# Shaping an antibody Fv against a CdiI immunity protein

The surface this antibody covers is a patchwork of helices and loops, with a basic stretch at the N-terminus, aromatic side chains and several acidic groups. It belongs to a CdiI immunity protein domain-containing protein from Acidobacteriota.

Target sequence: MLKRRAAVKKRYGRFFDQVSEILFRNDPIGINFEDNTDEYEPEVETILPRLSECNSHEDVLLVVHEEFRKWFNGDAGPRTNYTRISQEIWDAWQRSELKSKTWQ

Starting design: VH: QVQLLESGGGLVQPGGSLRLSCAASGFTFSSLNMSWVRQAPGKGLEWVSGIEPDGDTTYYADSVKGRFTISRDNSKNTLYLQMNSLRAEDTAVYYCARLATRGRNGEDSNYWGQGTLVTVSS VL: QSVLTQPPSASGTPGQRVTISCSGSSSDIYVDYVSWYQQLPGTAPKLLIYKNKARASGVPDRFSGSKSGTSASLAISGLQSEDEADYYCSAKDPDIRGDVFGGGTKLTVL

In silico complex, binder last:
């Protein structure tokens, strides 16, 4: 099950860290204690492989919220709590595709 | 004062059925995920089932899928577990629980009942 | 079989520090959103630690949690006789949308 995290980190490289920072800074479920910067890596692991399915910010919002619900069920809160996070991830994803030169 | 009170346990033969109830008070039951966790005598804890506030979204451990049904009545602040086709290995104390999964107030949302014993034996 | 592995027992003398480990069933399985529970004989479990290292309300600071990728640990410093209990870790499993528990560790205070 979790062997995938190392592979996802390798495949996405710096982008993994960018998304991890976005989630940690925005802290949608209130677990940022300042020094636990890797706390959202479980969600990054499951979100990143699904970004290739996304064609818009709204697609990213759905994916992000769905993955948080897999971890936290109803405690993930409403989808609207993830709007800013999803916009930031979408913007970073768009930049990464340009840098990756069609590598997918 | 938070309270979870389980009832409905007892002795039942293999293949039989029981319905467990859990009366909740002292917190906003209708807004929270709830779970059943069981513990066989002398053994460890095993998560059995979970249900979201809407009462429609339910989850089960593989060991109980198809045999157990979790439900809730938010107007009565009550959680239920319908157990059918019971087996000897279902013998355990069954706990009604709110398992902490969230943020800065996670511990304020971690509640356990005292459990109700289910014994499945010929 | 439990996905999470704990030693079946641990022991220490009053005043010592003891640690209890919790790891995935293999060395490359990560454990996520770890909680620790204390269960005194004949009682329901009580939350000690949630989200890897946050102490639940009323839990003394001699209880601490830590996590390193594929493993989590509960440390009890200044061991006391009332710490004699069973200890369980739990982690979240998003595939089943539920929690998984370790097999438990029986702590004896000598």
């Amino acid at each position: 099950m979790l062997k995938r995290r190392a592979a996802v980190k390798k495949r996405y490289g710096r982008f993994f860290d960018q998304v991890s920072e976005i989630l940690f800074r925005n802290d949608p479920i209130g677990i940022n204690f300042e020094d636990n910067t890797d706390e959202y890596e479980p969600e990054v692991e499951t979100i990143l492989p699904r970004l290739s399915e996304c064609n818009s910010h709204e697609d990213v919002l759905l994916v992000v919220h769905e993955e948080f619900r897999k971890w936290f069920n109803g405690d993930a809160g409403p989808r609207t709590n993830y709007t800013r996070i999803s916009q930031e991830i979408w913007d970073a994803w768009q930049r990464s595709e340009l840098k990756s030169k069609t590598w997918q | 004062q938070v309270q979870l009170l389980e009832s409905g346990g007892g002795l039942v033969q293999p293949g039989g059925s029981l319905r467990l109830s859990c009366a909740a008070s002292g917190f906003t039951f209708s807004s929270l995920n709830m779970s059943w966790v069981r513990q066989a005598p002398g053994k460890g804890l095993e998560w059995v089932s979970g249900i979201e506030p809407d009462g429609d979204t339910t989850y089960y451990a593989d060991s109980v899928k198809g045999r157990f049904t979790i439900s809730r009545d938010n107007s009565k602040n009550t959680l239920y577990l319908q157990m059918n086709s019971l087996r000897a290995e279902d013998t355990a104390v069954y706990y009604c629980a709110r398992l902490a999964t969230r943020g800065r107030n996670g511990e304020d949302s971690n509640y356990w009942g005292q459990g109700t014993l289910v014994t499945v034996s010929s | 079989q439990s996905v999470l592995t704990q030693p079946p027992s641990a022991s220490g003398t009053p005043g010592q520090r003891v640690t209890i480990s919790c790891s995935g069933s293999s060395s490359d399985i990560y454990v996520d959103y770890v909680s620790w529970y204390q269960q005194l004989p004949g009682t329901a479990p009580k939350l000690l630690i949630y989200k890897n290292k946050a102490r639940a309300s009323g839990v003394p600071d001699r209880f601490s949690g830590s996590k390193s990728g594929t493993s989590a640990s509960l440390a009890i410093s200044g061991l006391q006789s009332e710490d004699e209990a069973d200890y369980y870790c739990s982690a979240k499993d998003p595939d089943i949308r539920g929690d998984v528990f370790g097999g438990g560790t029986k702590l004896t205070v000598l």

The binder's heavy and light chains are marked HC and LC, each numbered sequentially, with no antibody numbering scheme. Nothing here is measured: the structures are predicted, and each outcome comes from comparing modelled interfaces. Every trial starts from the working design, the best one so far.

1. What happens with Y to L at position 30 of the LC, in CDR-L1? The substitution is computed to be strongly unfavorable. The tyrosine lies against target L2 and R5, and with leucine the binder can no longer be placed reliably. A shorter, purely nonpolar side chain may be unable to replace the ring here. The starting design stays.

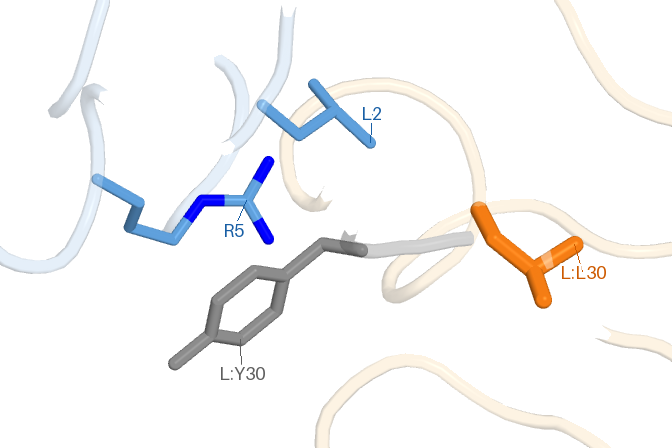
LC Y to L at position 30, laid onto the earlier pose, with the old side chain gray, the new one orange, and target L2 and R5 blue. Throughout, dashed lines are the polar contacts of just the one model drawn; the text counts only contacts that most of the models share.

2. How about two substitutions in CDR-L3 of the LC, D to L at position 93 and R to S at position 97? Together they are computed to be unfavorable, and both are dropped. Position 93 only grazes the target either way. LC R97, though close to the like-charged target R69, rests on K70 and hydrogen-bonds through its backbone to N73. Serine keeps none of this, and LC P94 also loses target K70.

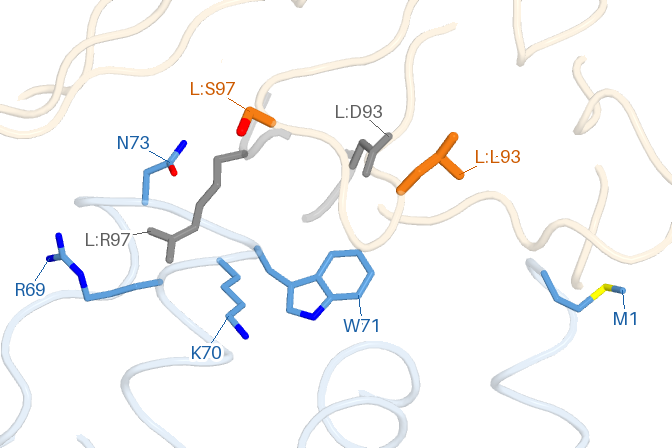
LC R to S at position 97 and D to L at position 93, with target M1, R69, K70, W71 and N73.

3. What follows from Y to S at HC position 59, in CDR-H2, with K to F at LC position 53, in CDR-L2? This pair is computed to be favorable and enters the working design. HC S59 gives up the tyrosine's hydrogen bond and packing with target N73. LC position 53 trades a salt bridge to target D35 for contact with target F33. The meeting of two aromatic rings plausibly helps, but neither substitution is tested alone.

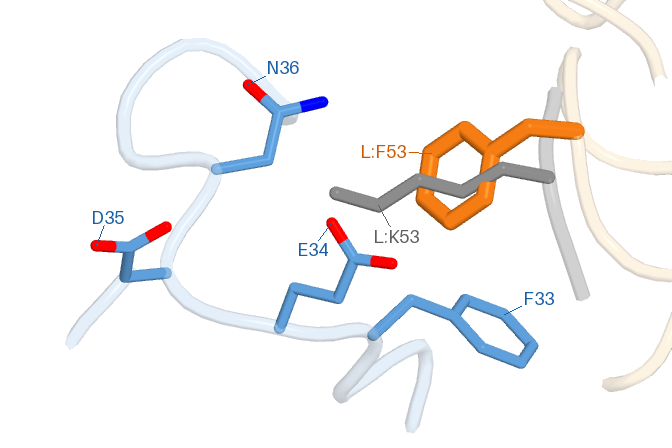
LC K to F at position 53, with target F33, E34, D35 and N36.

4. What if the LC takes F to E at position 53 and D to N at position 95, in CDR-L3? The computed effect is strongly unfavorable, so neither is kept. Beforehand, LC F53 lies on target F33 and LC D95 forms a salt bridge with target R4. The variant has no trustworthy pose, and losing either the ring or the charge pair could be responsible.

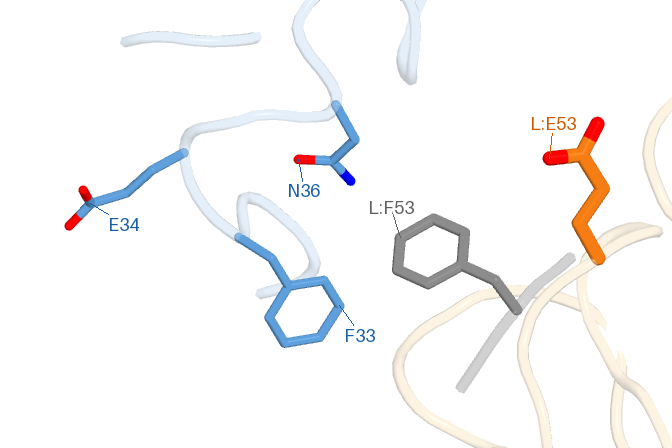
LC F to E at position 53, with target F33, E34 and N36.

5. How does the HC fare with N to Y at position 33, in CDR-H1, and T to L at position 57, in CDR-H2? The combination is computed to be highly unfavorable and is discarded. HC N33 hydrogen-bonds to the backbone of target G74, while HC T57 just brushes target R69. A bulky ring may not fit against that backbone, but there is no dependable pose to confirm it.

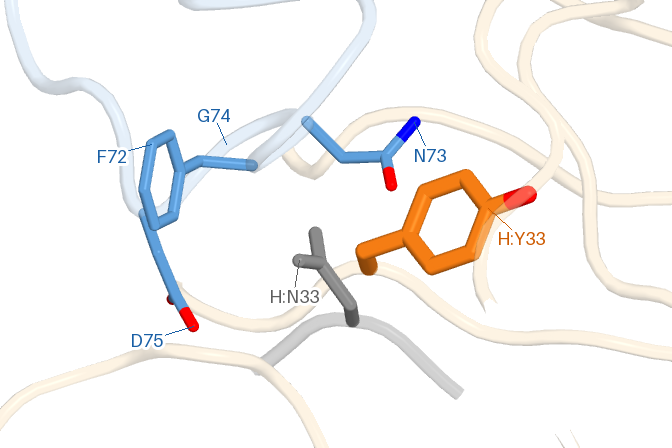
HC N to Y at position 33, with target F72, N73, G74 and D75.

6. And N to D at HC position 33, alone? It is computed to be favorable and is carried forward. Aspartate, similar in size, keeps the hydrogen bond to target G74, and HC R104 gains one to the backbone of target N32. The new charge sits near target D75, which should repel it, so the local contacts do not explain the gain.

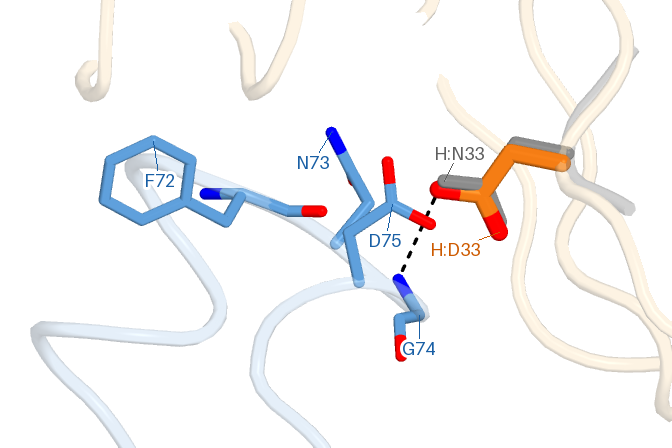
HC N to D at position 33, with target F72, N73, G74 and D75.

7. What comes of D to G at HC position 33 with Y to R at LC position 33, in CDR-L1? The pair is computed to be unfavorable and is left behind. Glycine loses the bond to target G74. Arginine forms salt bridges with target E39 and E43 but gives up the tyrosine's packing on I31, P42 and W71. The binder shifts, and the HC salt bridges to target R69 and D75 break. The new charge pairs apparently cannot cover these losses.

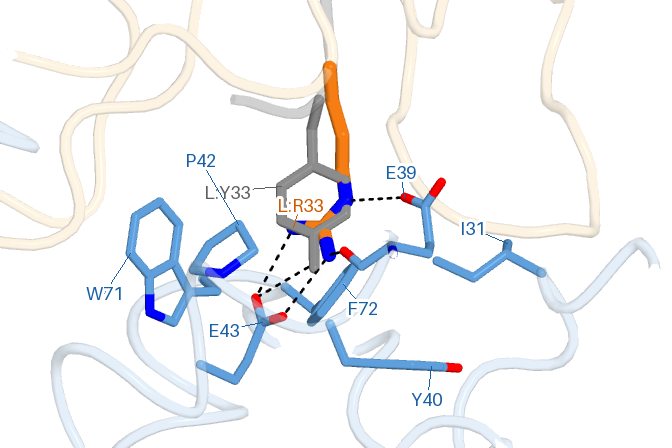
LC Y to R at position 33, with target I31, E39, P42, E43, W71 and F72.

8. What about G to P at HC position 106, in CDR-H3, with F to K at LC position 53? These are computed to be unfavorable, leaving the working design unchanged. Lysine loses the ring's contacts with target F33 and N36, and the pose moves. HC position 106 has no lasting contact in either form, although proline could alter the loop's shape.

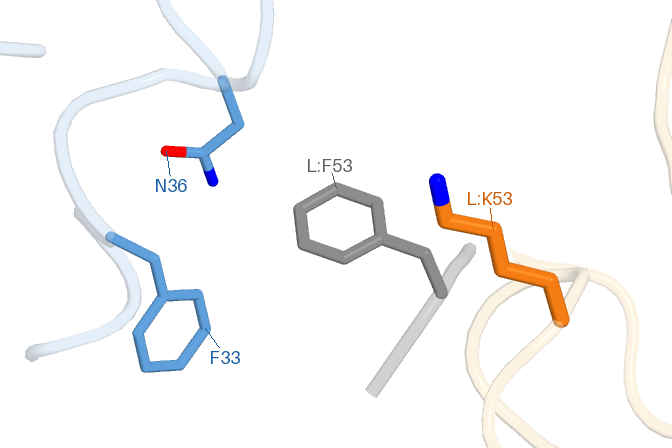
LC F to K at position 53, with target F33 and N36.

9. What does T to R at HC position 101, in CDR-H3, do? It is computed to be unfavorable, so threonine stays. Threonine has no stable contact here, and arginine only skims target D75. As the binder shifts, new hydrogen bonds form, but HC E52 loses its bond to target G74 and LC D32 leaves target W71. The longer side chain seems to unsettle its surroundings.

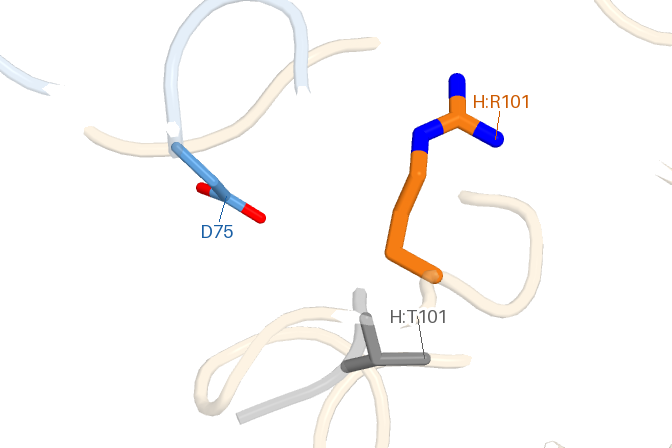
HC T to R at position 101, with target D75.

10. How does the LC respond to F to L at position 53 and V to A at position 100, in CDR-L3? The result is computed to be unfavorable, and both are set aside. Leucine fails to hold target F33 and N36, suggesting that hydrophobicity alone is not enough. LC position 100 makes no steady contact before or after, so any effect it has is probably indirect.

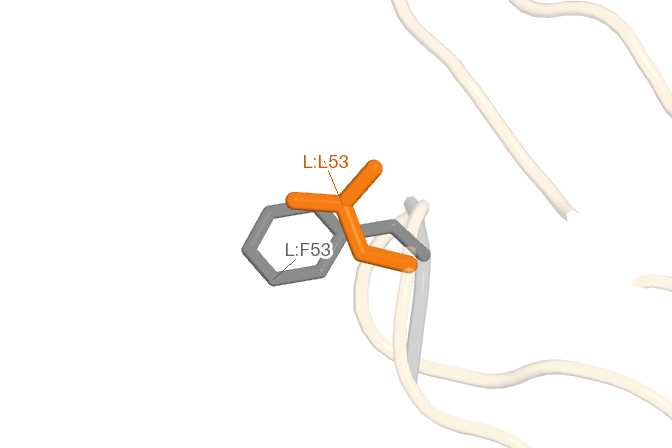
LC F to L at position 53, with the old binder laid onto the new pose and no target residue near enough to draw.

11. What of A to M at LC position 54, in CDR-L2? This is computed to be roughly neutral, and alanine remains. Both side chains rest on target F33, so the extra length appears to add nothing.

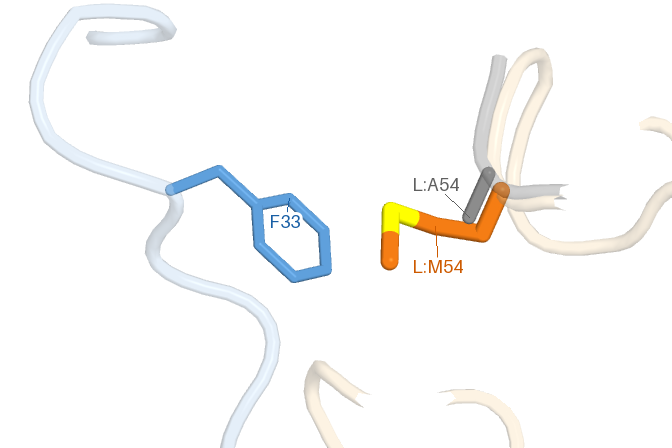
LC A to M at position 54, with target F33.

12. Where does D to L at LC position 32, in CDR-L1, lead? The substitution is computed to be unfavorable and is not adopted. Leucine preserves the packing on target P42 and W71, but the salt bridge to R5 disappears and the pose shifts. This suggests that the aspartate's charge matters.

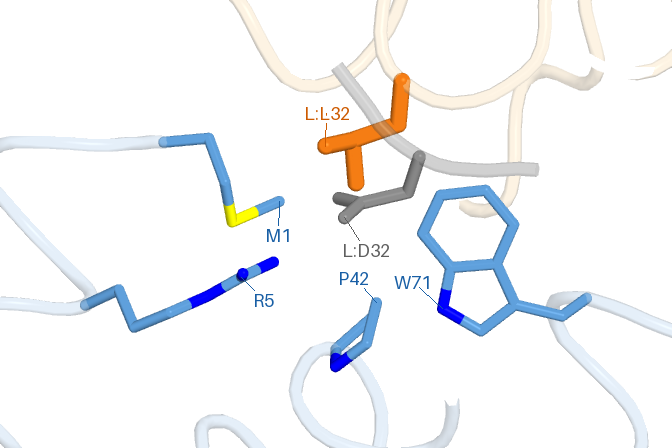
LC D to L at position 32, with target M1, R5, P42 and W71.

13. What is the effect of G to T at HC position 103, in CDR-H3? It is computed to be unfavorable, and glycine is retained. Glycine lightly touches target I29, G30 and I31, whereas threonine lies against D75 in a shifted pose. LC Y33 meanwhile loses target I31 and F72. The loop may need glycine's small size or flexibility.

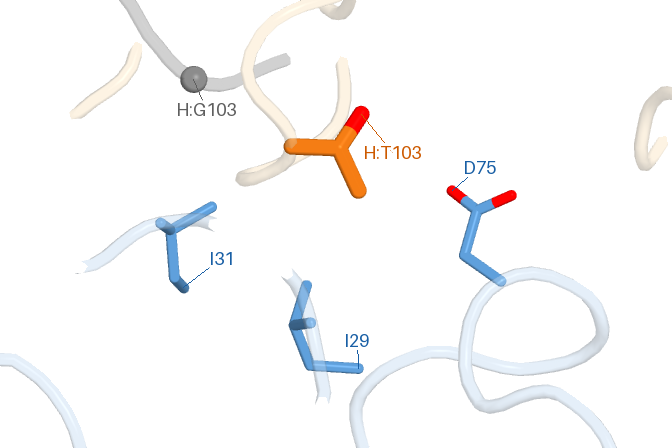
HC G to T at position 103, with target I29, I31 and D75 and the old binder laid onto the new pose.

14. How does I to W at LC position 29, in CDR-L1, turn out? The computed outcome is unfavorable, so the working design stands. Isoleucine has no persistent contact at this stage, and tryptophan scarcely reaches target L2. The binder moves, and LC Y30 comes off target R5, perhaps because the large ring distorts the loop.

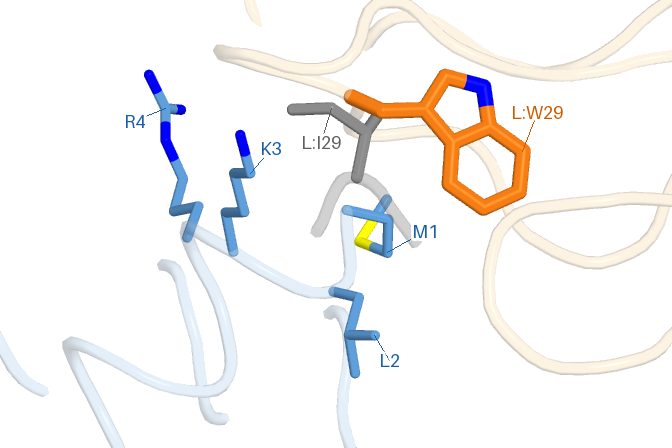
LC I to W at position 29, with target M1, L2, K3 and R4.

15. What if the LC combines D to R at position 32 with F to L at position 53? Jointly they are computed to be unfavorable, and neither survives. Arginine loses the salt bridge to target R5 and pairs with E39 and E43, while leucine keeps target F33 but not N36. The pose changes, and LC Y33 loses its bond to the backbone of target E39. Added salt bridges need not improve an interface.

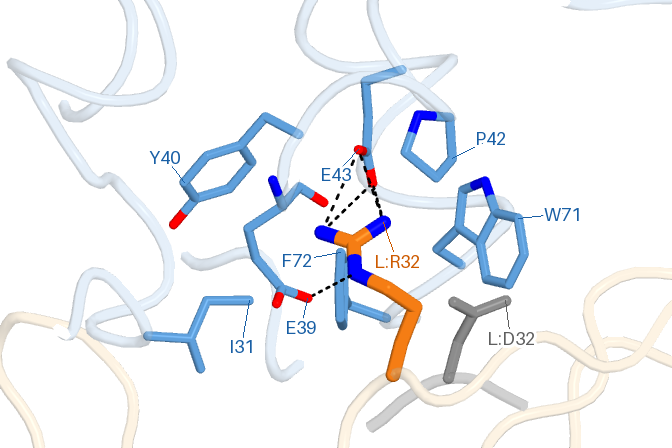
LC D to R at position 32, with target E39, P42, E43, W71 and F72 and the old binder laid onto the new pose.

16. What results from V to M at position 31 and Y to F at position 33, both in CDR-L1 of the LC? The pair is computed to be unfavorable and is rejected. Neither side chain at position 31 engages the target. Lacking the hydroxyl, LC F33 loses the hydrogen bonds to target E39 and E43, and in a shifted pose it touches only E39 and P42. The hydroxyl may seat the ring, though the methionine could also contribute to the loss.

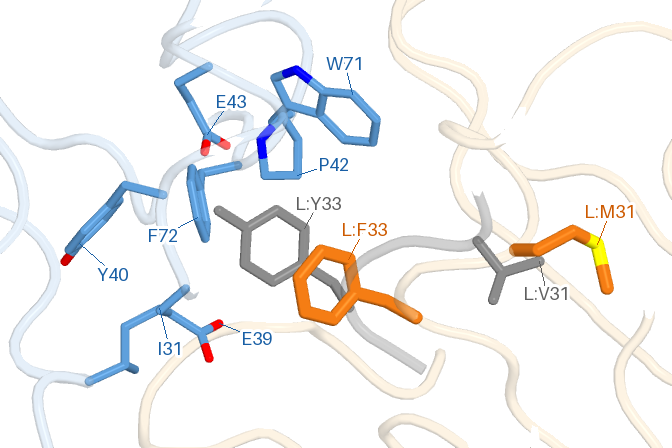
LC Y to F at position 33 and V to M at position 31, with target I31, E39, P42, E43, W71 and F72.

17. How about R to A at HC position 102, in CDR-H3, with I to V at LC position 29? The two are computed to be favorable and join the working design. Neither old side chain holds a steady contact, but HC A102 meets target F72 and LC V29 meets target K3. HC T101 also gains a hydrogen bond to target D75, while some other HC contacts lapse. Smaller residues may let the loops settle, although their separate shares are unknown.

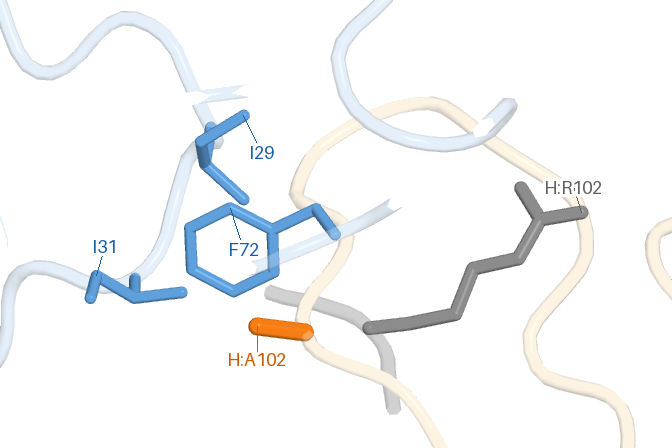
HC R to A at position 102, with target I29, I31 and F72.

18. What happens with Y to R at LC position 30? It is computed to be favorable and is kept. Tyrosine rests on target R5, whereas arginine runs along target L2, R4 and W71 and forms a salt bridge with E45. LC V29 leaves target K3, but LC S27 and D28 gain backbone hydrogen bonds to target K3 and R4, respectively. These gains seem to outweigh repulsion from target R4 and R5. Leucine, tried earlier, has neither the reach nor the charge.

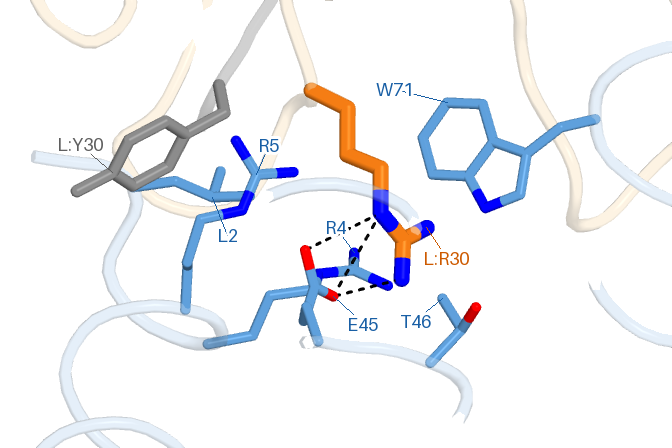
LC Y to R at position 30, with target L2, R4, R5, E45 and W71 and the old binder laid onto the new pose.

The working design is now the best overall, computed to be far more favorable than the start, with a confidently predicted interface. Its new residues are HC D33, S59 and A102, and LC V29, R30 and F53.

Final design: VH: QVQLLESGGGLVQPGGSLRLSCAASGFTFSSLDMSWVRQAPGKGLEWVSGIEPDGDTTSYADSVKGRFTISRDNSKNTLYLQMNSLRAEDTAVYYCARLATAGRNGEDSNYWGQGTLVTVSS VL: QSVLTQPPSASGTPGQRVTISCSGSSSDVRVDYVSWYQQLPGTAPKLLIYKNFARASGVPDRFSGSKSGTSASLAISGLQSEDEADYYCSAKDPDIRGDVFGGGTKLTVL

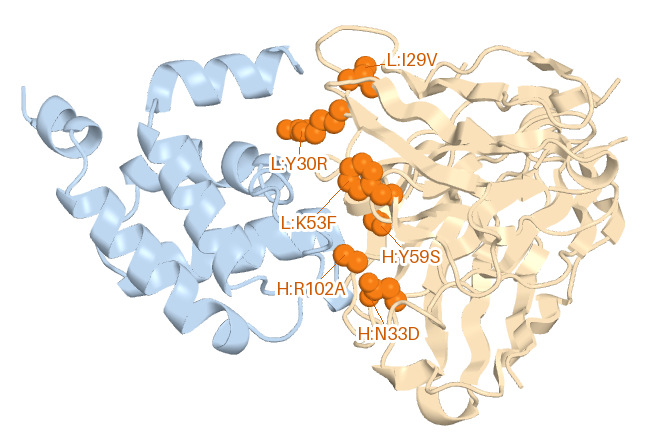
The final complex, with the target pale blue, the binder pale orange and the side chains that differ from the start as orange spheres.

So what does this target want from a binder? In CDR-L1, the predictions favor a long, positive side chain at LC position 30 to reach target E45, an aspartate at LC position 32 for target R5, and a tyrosine at LC position 33 that both packs and hydrogen-bonds. They also lean toward an aromatic ring at LC position 53 against target F33, although the evidence for these last two positions comes from paired substitutions. In CDR-L3, LC K92, P94 and R97 cover target K70 through N73, and LC D95 pairs with target R4.

On the HC, the predictions favor aspartate at position 33 against the backbone of target G74, and compact residues at positions 101 to 103. HC E52 and R98 supply salt bridges to target R69 and D75. The modelled outcomes argue against extra bulk at LC position 29 or HC positions 101 and 103, against leucine at LC positions 30 and 32, and against new charge pairs that come at the cost of the established pose.